# Reading an antibody interface, one swap at a time

We start with an antibody Fv, a heavy and a light variable domain, sitting against a mostly helical face of a DUF4180 domain-containing protein from Pseudonocardiaceae. Every structure and effect on binding here is computed, with nothing measured at the bench.

The target: MHTITESHGHRVLTVADDVALGGEDEAVDLIGLAFGEQADVVAVPAELVDERFYELRTRVAGDVVRKFAAYQIRLVVLGDLTGRLAASDSLRAFVYEANRGRDIWFLADRTELDERLRTARETLGRSR

The starting design: VH: EVQLVQSGAEVKKPGSSVKVSCKASGGTSKKYLISWVRQAPGQGLEWMGAILPIYGIRNYAQKFQGRVTITADESTSTAYMELSSLRSEDTAVYYCARNDQDKVALQYWGQGTLVTVSS VL: NFMLTQPHSVSESPGKTVTISCTRSSGSIIFYYVQWYQQRPGSAPTTVIYEDKKRPSGVPDRFSGSIDSSSNSASLTISGLKTEDEADYYCQSLDTEHGEVIFGGGTKLTVL

This is the structural model for those sequences.
């Protein structure tokens, strides 16, 4: 289940119930769906992300984010990560570095996403 | 597996254009990317651009923007690269390369097409 | 665009191990896959490592890839060197800012 919305010229595919972003296979499925919907952003609620993603030693997060970057689909994790960030120095460093880039973002809510997209540079040549 | 066969070598004059073809055989995926990569004599690999035919998405390296056109004809499984306003420094071997959507590597390479630009 | 910097050449004896480095000039390498290609003289390139450390079918396990976040670099390691490994090797990564594929400058491997 997913929804498609527009934000500042970006098509955003928002993941809904029944989807756990748990690894490369799930990432590839979402990327395929994004291509089919002509979305350049995939937003996943933080509670729909598999717990192993947040444990960096599992390498799940790295594998997923690199896959999305490879296909130039921006991955956005939406939700409150305060407790997880307080509990893990490595996750905090990872999120900090991701948010300094343009491809993978960890944001609190849709309002923050919309503001980031207002200034984001388009990276794909779909409509140049 | 997938095989990529390119058109033959060409000799061109400065200021003209060249169009190189890349025909694919084998494979079952319709979600694939075709890249064009060139290599001048004694030099390294240089990416020129790519096409994702199923979605009509094309992307070109900044260096070639305005001079390169990449197209695909899915009915014949053939991709094309056209480079215009040729200069002597465009003398190179031109490769097509392909990856299916579930892998990011340029998995399959054509044999290369030598384009020589001389007066 | 960022650059991928490789040594111009490396050499080593048959049976030994060689490592070829690939250093990314900007942006953290941990967010982007690195591929490695082998090109023998007169031939098209072939993939020896994709997605940092995966091997395509038919590539022997003496080829391995790794990422070092502290030096912002990738490495291709070839153990048990054979004379057939003599080739040029290129790393490659994606520049998502410009939508471009970036190759390293290439490394000539000589097996003495």
């Amino acid at each position: 289940m997913h929804t498609i919305t527009e934000s500042h010229g970006h098509r955003v595919l928002t993941v809904a119930d029944d989807v756990a972003l748990g690894g490369e296979d799930e990432a590839v499925d979402l990327i395929g769906l994004a291509f089919g919907e002509q979305a350049d952003v995939v937003a996943v609620p933080a509670e729909l992300v598999d717990e192993r993603f947040y444990e960096l030693r599992t390498r799940v997060a790295g594998d997923v984010v690199r896959k999305f970057a490879a296909y130039q689909i921006r991955l956005v994790v939406l939700g409150d990560l305060t407790g997880r960030l307080a509990a893990s120095d490595s996750l905090r460093a990872f999120v900090y570095e991701a948010n300094r880039g343009r491809d993978i973002w960890f944001l609190a809510d849709r309002t923050e996403l919309d503001e980031r997209l207002r200034t984001a540079r388009e990276t794909l040549g779909r409509s140049r | 597996e997938v095989q990529l066969v390119q058109s033959g070598a060409e000799v061109k004059k400065p200021g003209s254009s060249v169009k190189v073809s890349c025909k694919a055989s084998g494979g079952t995926s319709k979600k694939y990317l075709i890249s064009w990569v060139r290599q001048a004599p004694g030099q390294g690999l240089e990416w020129m651009g790519a096409i994702l035919p199923i979605y009509g998405i094309r992307n070109y390296a900044q260096k070639f923007q305005g001079r390169v056109t990449i197209t695909a004809d899915e009915s014949t499984s053939t991709a094309y690269m056209e480079l215009s306003s040729l200069r002597s420094e465009d003398t190179a071997v031109y490769y097509c390369a392909r990856n299916d959507q579930d892998k990011v590597a340029l998995q399959y390479w054509g044999q290369g097409t030598l384009v020589t630009v001389s007066s | 665009n960022f650059m991928l910097t490789q040594p111009h050449s490396v050499s080593e004896s048959p049976g030994k191990t060689v490592t070829i480095s690939c250093t990314r000039s900007s942006g953290s390498i941990i967010f982007y896959y690195v591929q490695w290609y082998q090109q023998r003289p007169g031939s098209a390139p072939t993939t020896v490592i994709y997605e940092d450390k995966k091997r395509p079918s038919g590539v022997p396990d003496r080829f391995s890839g790794s990422i070092d976040s502290s030096s912002n670099s990738a490495s291709l390691t070839i153990s048990g060197l054979k004379t057939e490994d003599e080739a040029d090797y290129y790393c490659q990564s994606l520049d998502t800012e410009h939508g471009e594929v970036i190759f390293g400058g290439g490394t000539k491997l000589t097996v003495l």

Numbering is sequential along each chain. Antibody residues are marked heavy or light, and the rest are the target's.

The heavy loops lie over Phe35 and Tyr71. The light loops cover the stretch from Arg66 to Ala70 and reach Phe94 and Asp103. Each step is compared with the baseline, our best design so far.

## Light Glu97 to Ser

Light Glu97, in CDR-L3, forms a salt bridge with Arg121. When serine is modeled here, the complex is greatly destabilized, so glutamate stays. The variant has no reliable placement on the target. Losing the bridge may contribute, but that doesn't establish a need for charge.

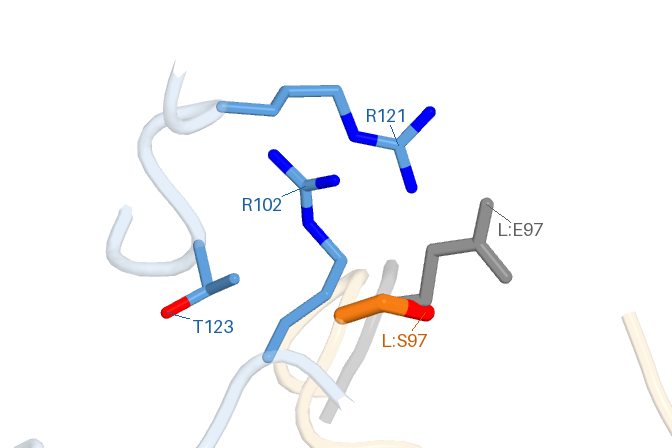
Light Glu97 to Ser, overlaid on the baseline pose, with the old side chain gray, the new one orange, and target Arg102, Arg121 and Thr123 blue. In every panel, a dashed line is a polar contact in that particular model; some don't hold up in repeat predictions, and the text doesn't count them.

## Light Lys53 to Gln

In CDR-L2, light Lys53 sits near another positive charge, Arg59. With glutamine, we have a better predicted binder and a new baseline. The new side chain makes no lasting contact, so the benefit probably comes from removing repulsion.

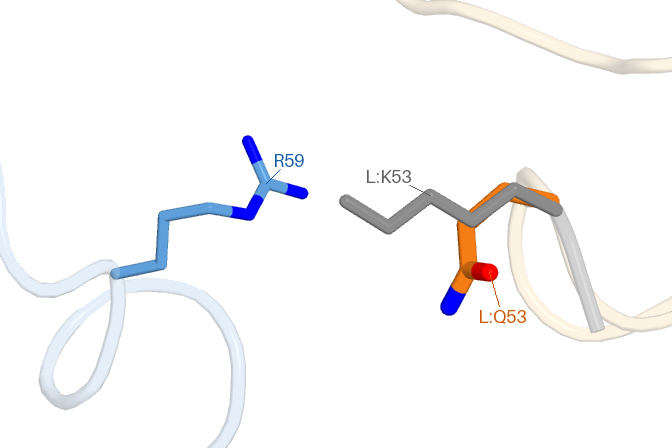
Light Lys53 to Gln, with target Arg59.

## Heavy Val104 to Ile

Heavy Val104, in CDR-H3, rests against Ala70, and isoleucine adds a carbon. Predicted engagement is comparable to the baseline, so we keep valine. Isoleucine touches both Ala70 and Tyr71, suggesting there is room for extra bulk but little reward.

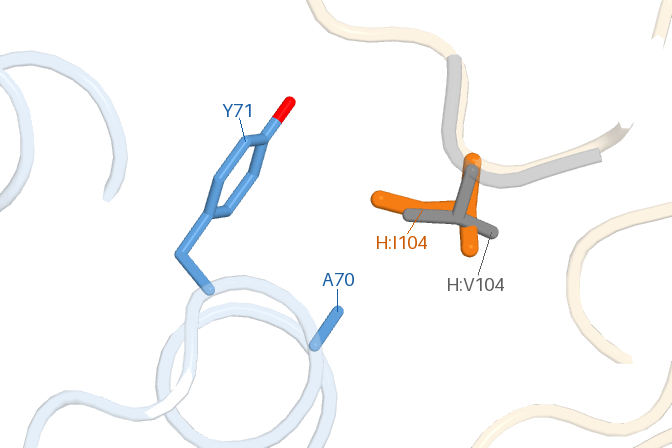
Heavy Val104 to Ile, with target Ala70 and Tyr71.

## Light Tyr33 to Asn

Light Tyr33, in CDR-L1, lies against Arg66, Lys67 and Ala70, and hydrogen-bonds to Lys67. Per the model, asparagine probably impairs recognition severely, and we drop it. No dependable pose emerges. A small amide likely cannot replace a broad ring lying along those long side chains.

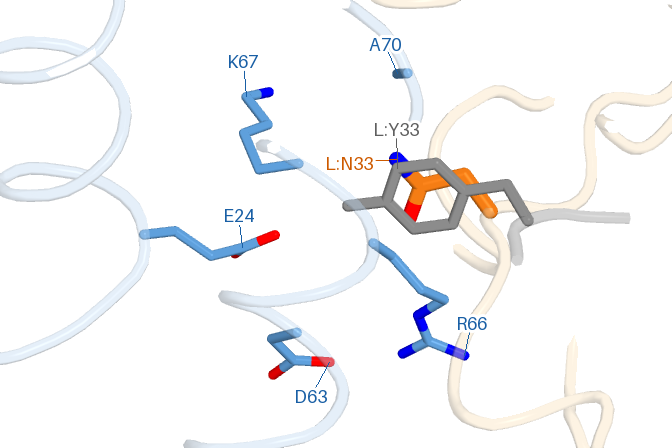
Light Tyr33 to Asn, with target Arg66, Lys67 and Ala70.

## Light Ile30 to Tyr

Nearby, light Ile30 touches Phe94 and makes a backbone hydrogen bond to Arg66. When we model tyrosine, the complex is destabilized, so isoleucine stays. Tyrosine keeps both interactions and adds contact with Gly62, so the contacts don't explain the loss.

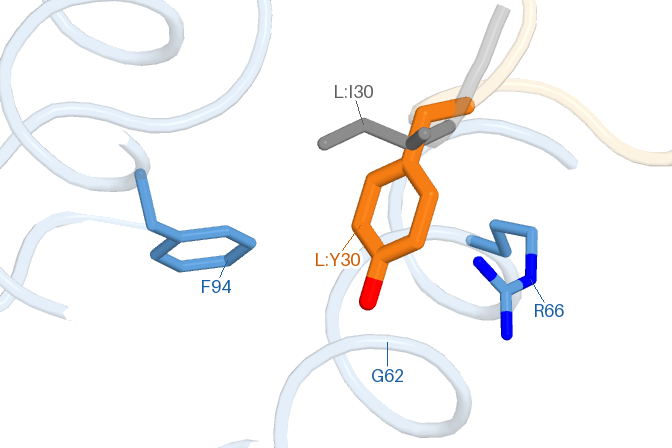
Light Ile30 to Tyr, with target Gly62, Arg66 and Phe94.

## Light Tyr32 to Ile

Light Tyr32 nestles against Ala69 and Asp103, hydrogen-bonding to the latter. Isoleucine gives a far worse predicted binder, which we leave behind. Its placement is uncertain. The ring, the hydrogen bond or both may matter, since this swap removes them together.

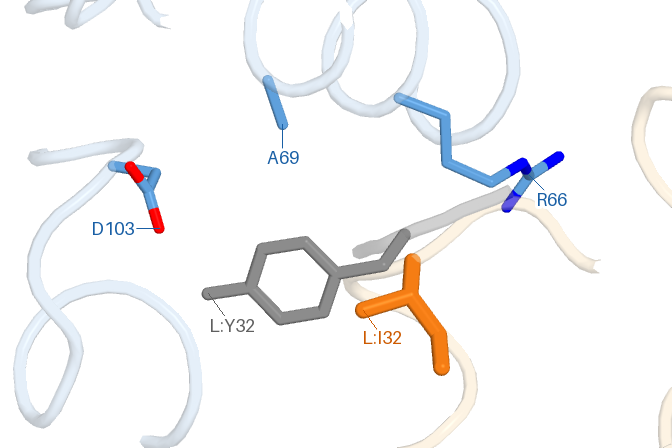
Light Tyr32 to Ile, overlaid on the baseline pose, with target Arg66, Ala69 and Asp103.

## Light Glu97 to Gln

Back to light Glu97, which now touches Arg102 while pairing with Arg121. Glutamine has a similar shape without the charge. Predicted engagement falls far below the baseline, and glutamate stays. With no trustworthy pose to inspect, the missing salt bridge is only a suspect.

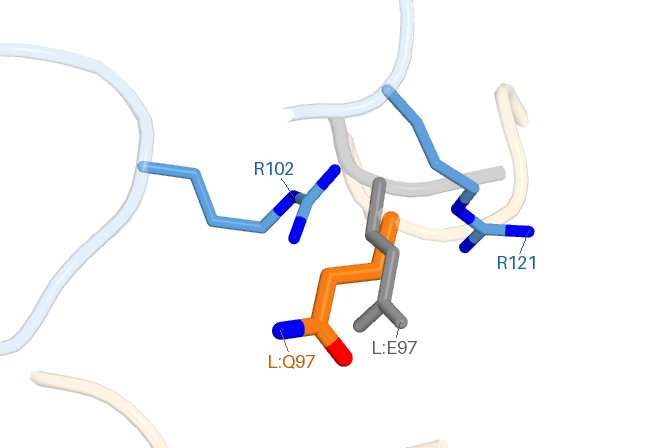
Light Glu97 to Gln, overlaid on the baseline pose, with target Arg102 and Arg121.

## Light Leu94 to Val

In the same loop, light Leu94 contacts Ala70 and Gln72. Per the model, valine probably enhances recognition, and it joins the baseline. Valine touches only Ala70, which light Tyr33 now releases. Meanwhile, heavy Leu52 and heavy Gln101 gain contact with Phe35, and heavy Tyr55 with Gly36. A shorter side chain may let the heavy chain settle closer.

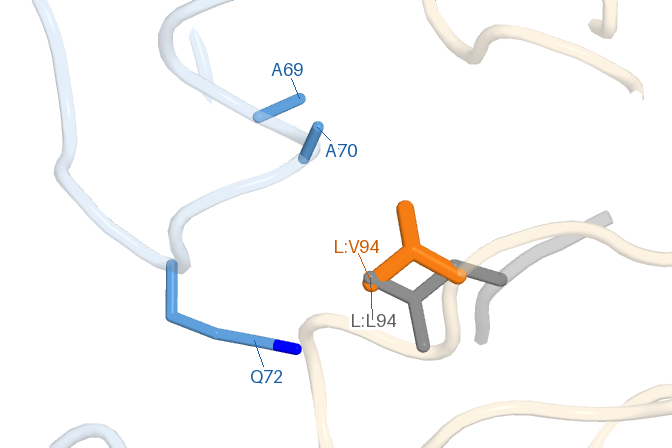
Light Leu94 to Val, with target Ala69, Ala70 and Gln72.

## Heavy Gln101 to Leu

Heavy Gln101, in CDR-H3, lies against Phe35 and Tyr71, with a backbone hydrogen bond to Tyr71. When leucine is modeled, the complex is stabilized, and we carry it forward. Leucine keeps those interactions and reaches Val28, although light Tyr33 loses a hydrogen bond to Glu24. This greasy patch likely prefers a nonpolar side chain to an amide.

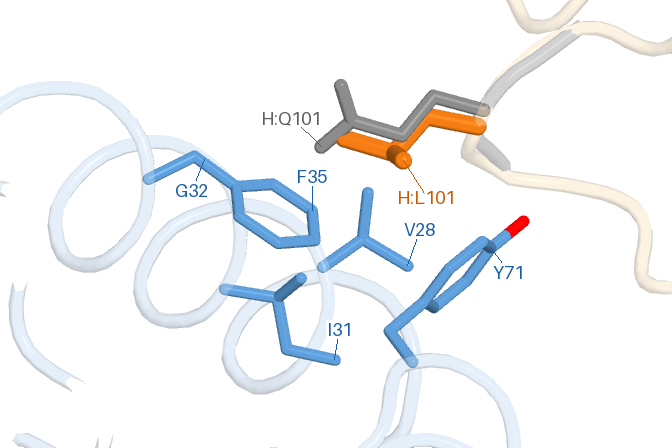
Heavy Gln101 to Leu, with target Val28, Phe35 and Tyr71.

## Heavy Asp102 to Ile

Next door, heavy Asp102 touches Val28 and makes a backbone hydrogen bond to Lys67. Isoleucine brings no real change in predicted binding, so aspartate stays. It keeps both interactions and adds Glu24 and Asp25, while light Lys54 moves clear of the like-charged Lys67. But heavy Leu33 loses Tyr71 and heavy Leu101 loses Val28, so gains and losses may cancel.

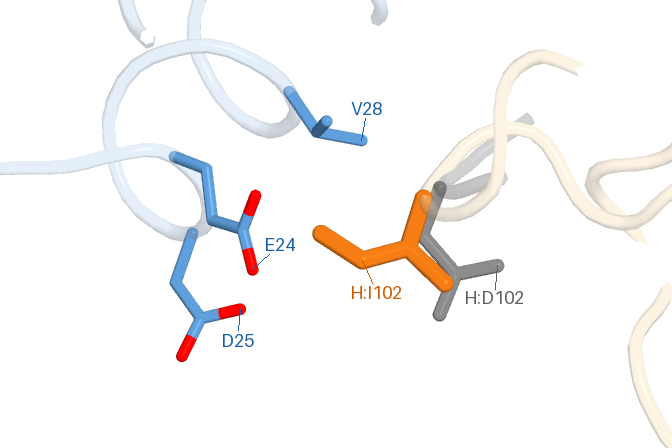
Heavy Asp102 to Ile, with target Glu24, Asp25 and Val28.

## Heavy Leu33 to Tyr

Heavy Leu33, in CDR-H1, leans on Tyr71. With tyrosine, predicted engagement is about level with the baseline, which stands. The ring still meets Tyr71, while light Thr96 picks up Gln72 and heavy Leu101 loses Val28. Either side chain seems able to cover this spot.

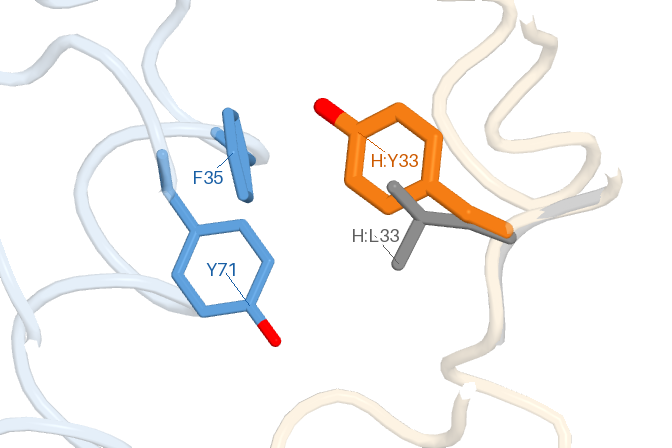
Heavy Leu33 to Tyr, with target Phe35 and Tyr71.

## Heavy Leu52 to Phe

Heavy Leu52, in CDR-H2, sits against Phe35. Per the model, phenylalanine probably leaves recognition intact, and we keep leucine. The Phe35 contact persists. Heavy Tyr55 trades packing against Gly32 for a hydrogen bond to its backbone, heavy Asn59 bonds to Gln72, and light Val94 gains contact with Ala70. These adjustments apparently add little.

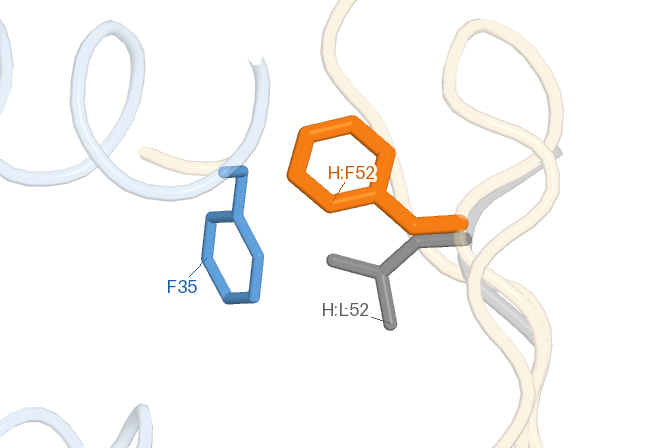
Heavy Leu52 to Phe, with target Phe35.

## Heavy Leu101 to Val

Heavy Leu101 spans Val28, Phe35 and Tyr71. When the shorter valine is modeled, the complex is essentially unaffected, and leucine stays. Valine retains only the packing and backbone hydrogen bond with Tyr71. So leucine's advantage over glutamine probably owes more to being nonpolar than to reach.

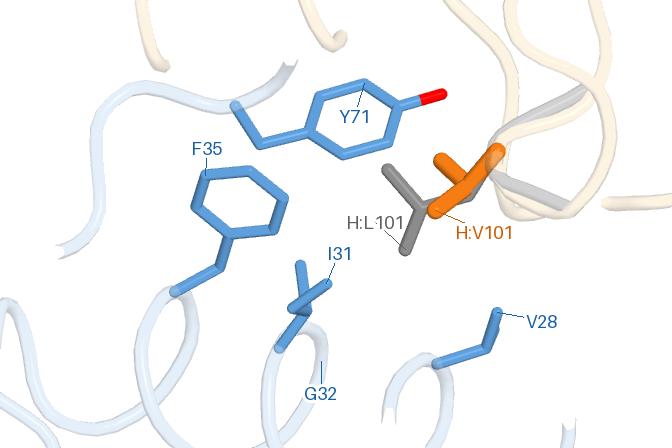
Heavy Leu101 to Val, with target Val28, Phe35 and Tyr71.

## Light Tyr33 to Phe

Light Tyr33 now rests on Arg66 and Lys67 and hydrogen-bonds to the backbone of Asp63. Phenylalanine removes its hydroxyl: no appreciable change in predicted binding, and the baseline holds. The ring touches all three residues. Set beside asparagine, this suggests the ring matters more than the hydrogen bond.

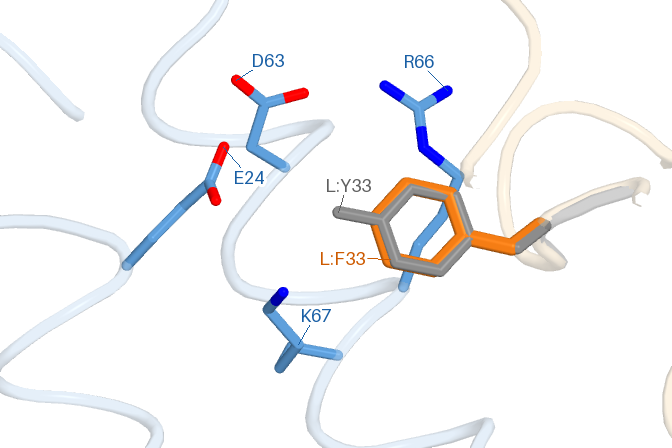
Light Tyr33 to Phe, with target Asp63, Arg66 and Lys67.

## Light Glu97 to Trp

In this baseline, light Glu97 touches Arg102 without the bridge to Arg121. With tryptophan, predicted engagement is comparable, so glutamate remains. Tryptophan also lies against Arg102, so charge seems dispensable here. Its broad ring may supply something serine and glutamine cannot, but those swaps were made on earlier baselines, and the contacts don't settle the matter.

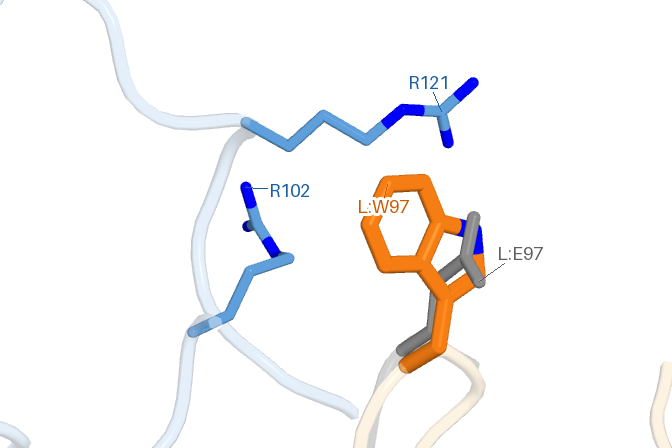
Light Glu97 to Trp, with target Arg102 and Arg121.

## The resulting design

Our best design overall: VH: EVQLVQSGAEVKKPGSSVKVSCKASGGTSKKYLISWVRQAPGQGLEWMGAILPIYGIRNYAQKFQGRVTITADESTSTAYMELSSLRSEDTAVYYCARNDLDKVALQYWGQGTLVTVSS VL: NFMLTQPHSVSESPGKTVTISCTRSSGSIIFYYVQWYQQRPGSAPTTVIYEDQKRPSGVPDRFSGSIDSSSNSASLTISGLKTEDEADYYCQSVDTEHGEVIFGGGTKLTVL

It carries light Lys53 to Gln, light Leu94 to Val and heavy Gln101 to Leu. It is predicted to bind far better than the start, with a confidently modeled interface.

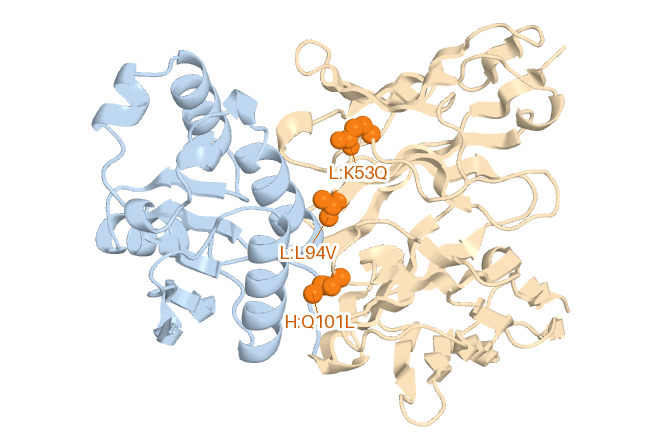
The whole final complex, with the target pale blue, the antibody pale orange, and side chains that differ from the start as orange spheres.

## What this target wants

The predictions favor aromatic rings in CDR-L1: tyrosine at light 32 against Ala69 and Asp103, and tyrosine or phenylalanine at light 33 along Arg66 and Lys67. Light Phe31 against Phe94 and the CDR-L2 salt bridges to Glu24, Arg66 and Lys67 also feature, though no swap tests them.

They also favor leucine or valine at heavy 101 beside Tyr71, a compact valine at light 94, and neutral glutamine at light 53 near Arg59. Extra bulk at heavy 33, 52 or 104 brings no predicted gain, nor does isoleucine at heavy 102.

And they warn against removing the rings at light 32 or 33, enlarging light 30 to tyrosine, or putting serine or glutamine at light 97, where glutamate or, in the final background, tryptophan is expected to serve.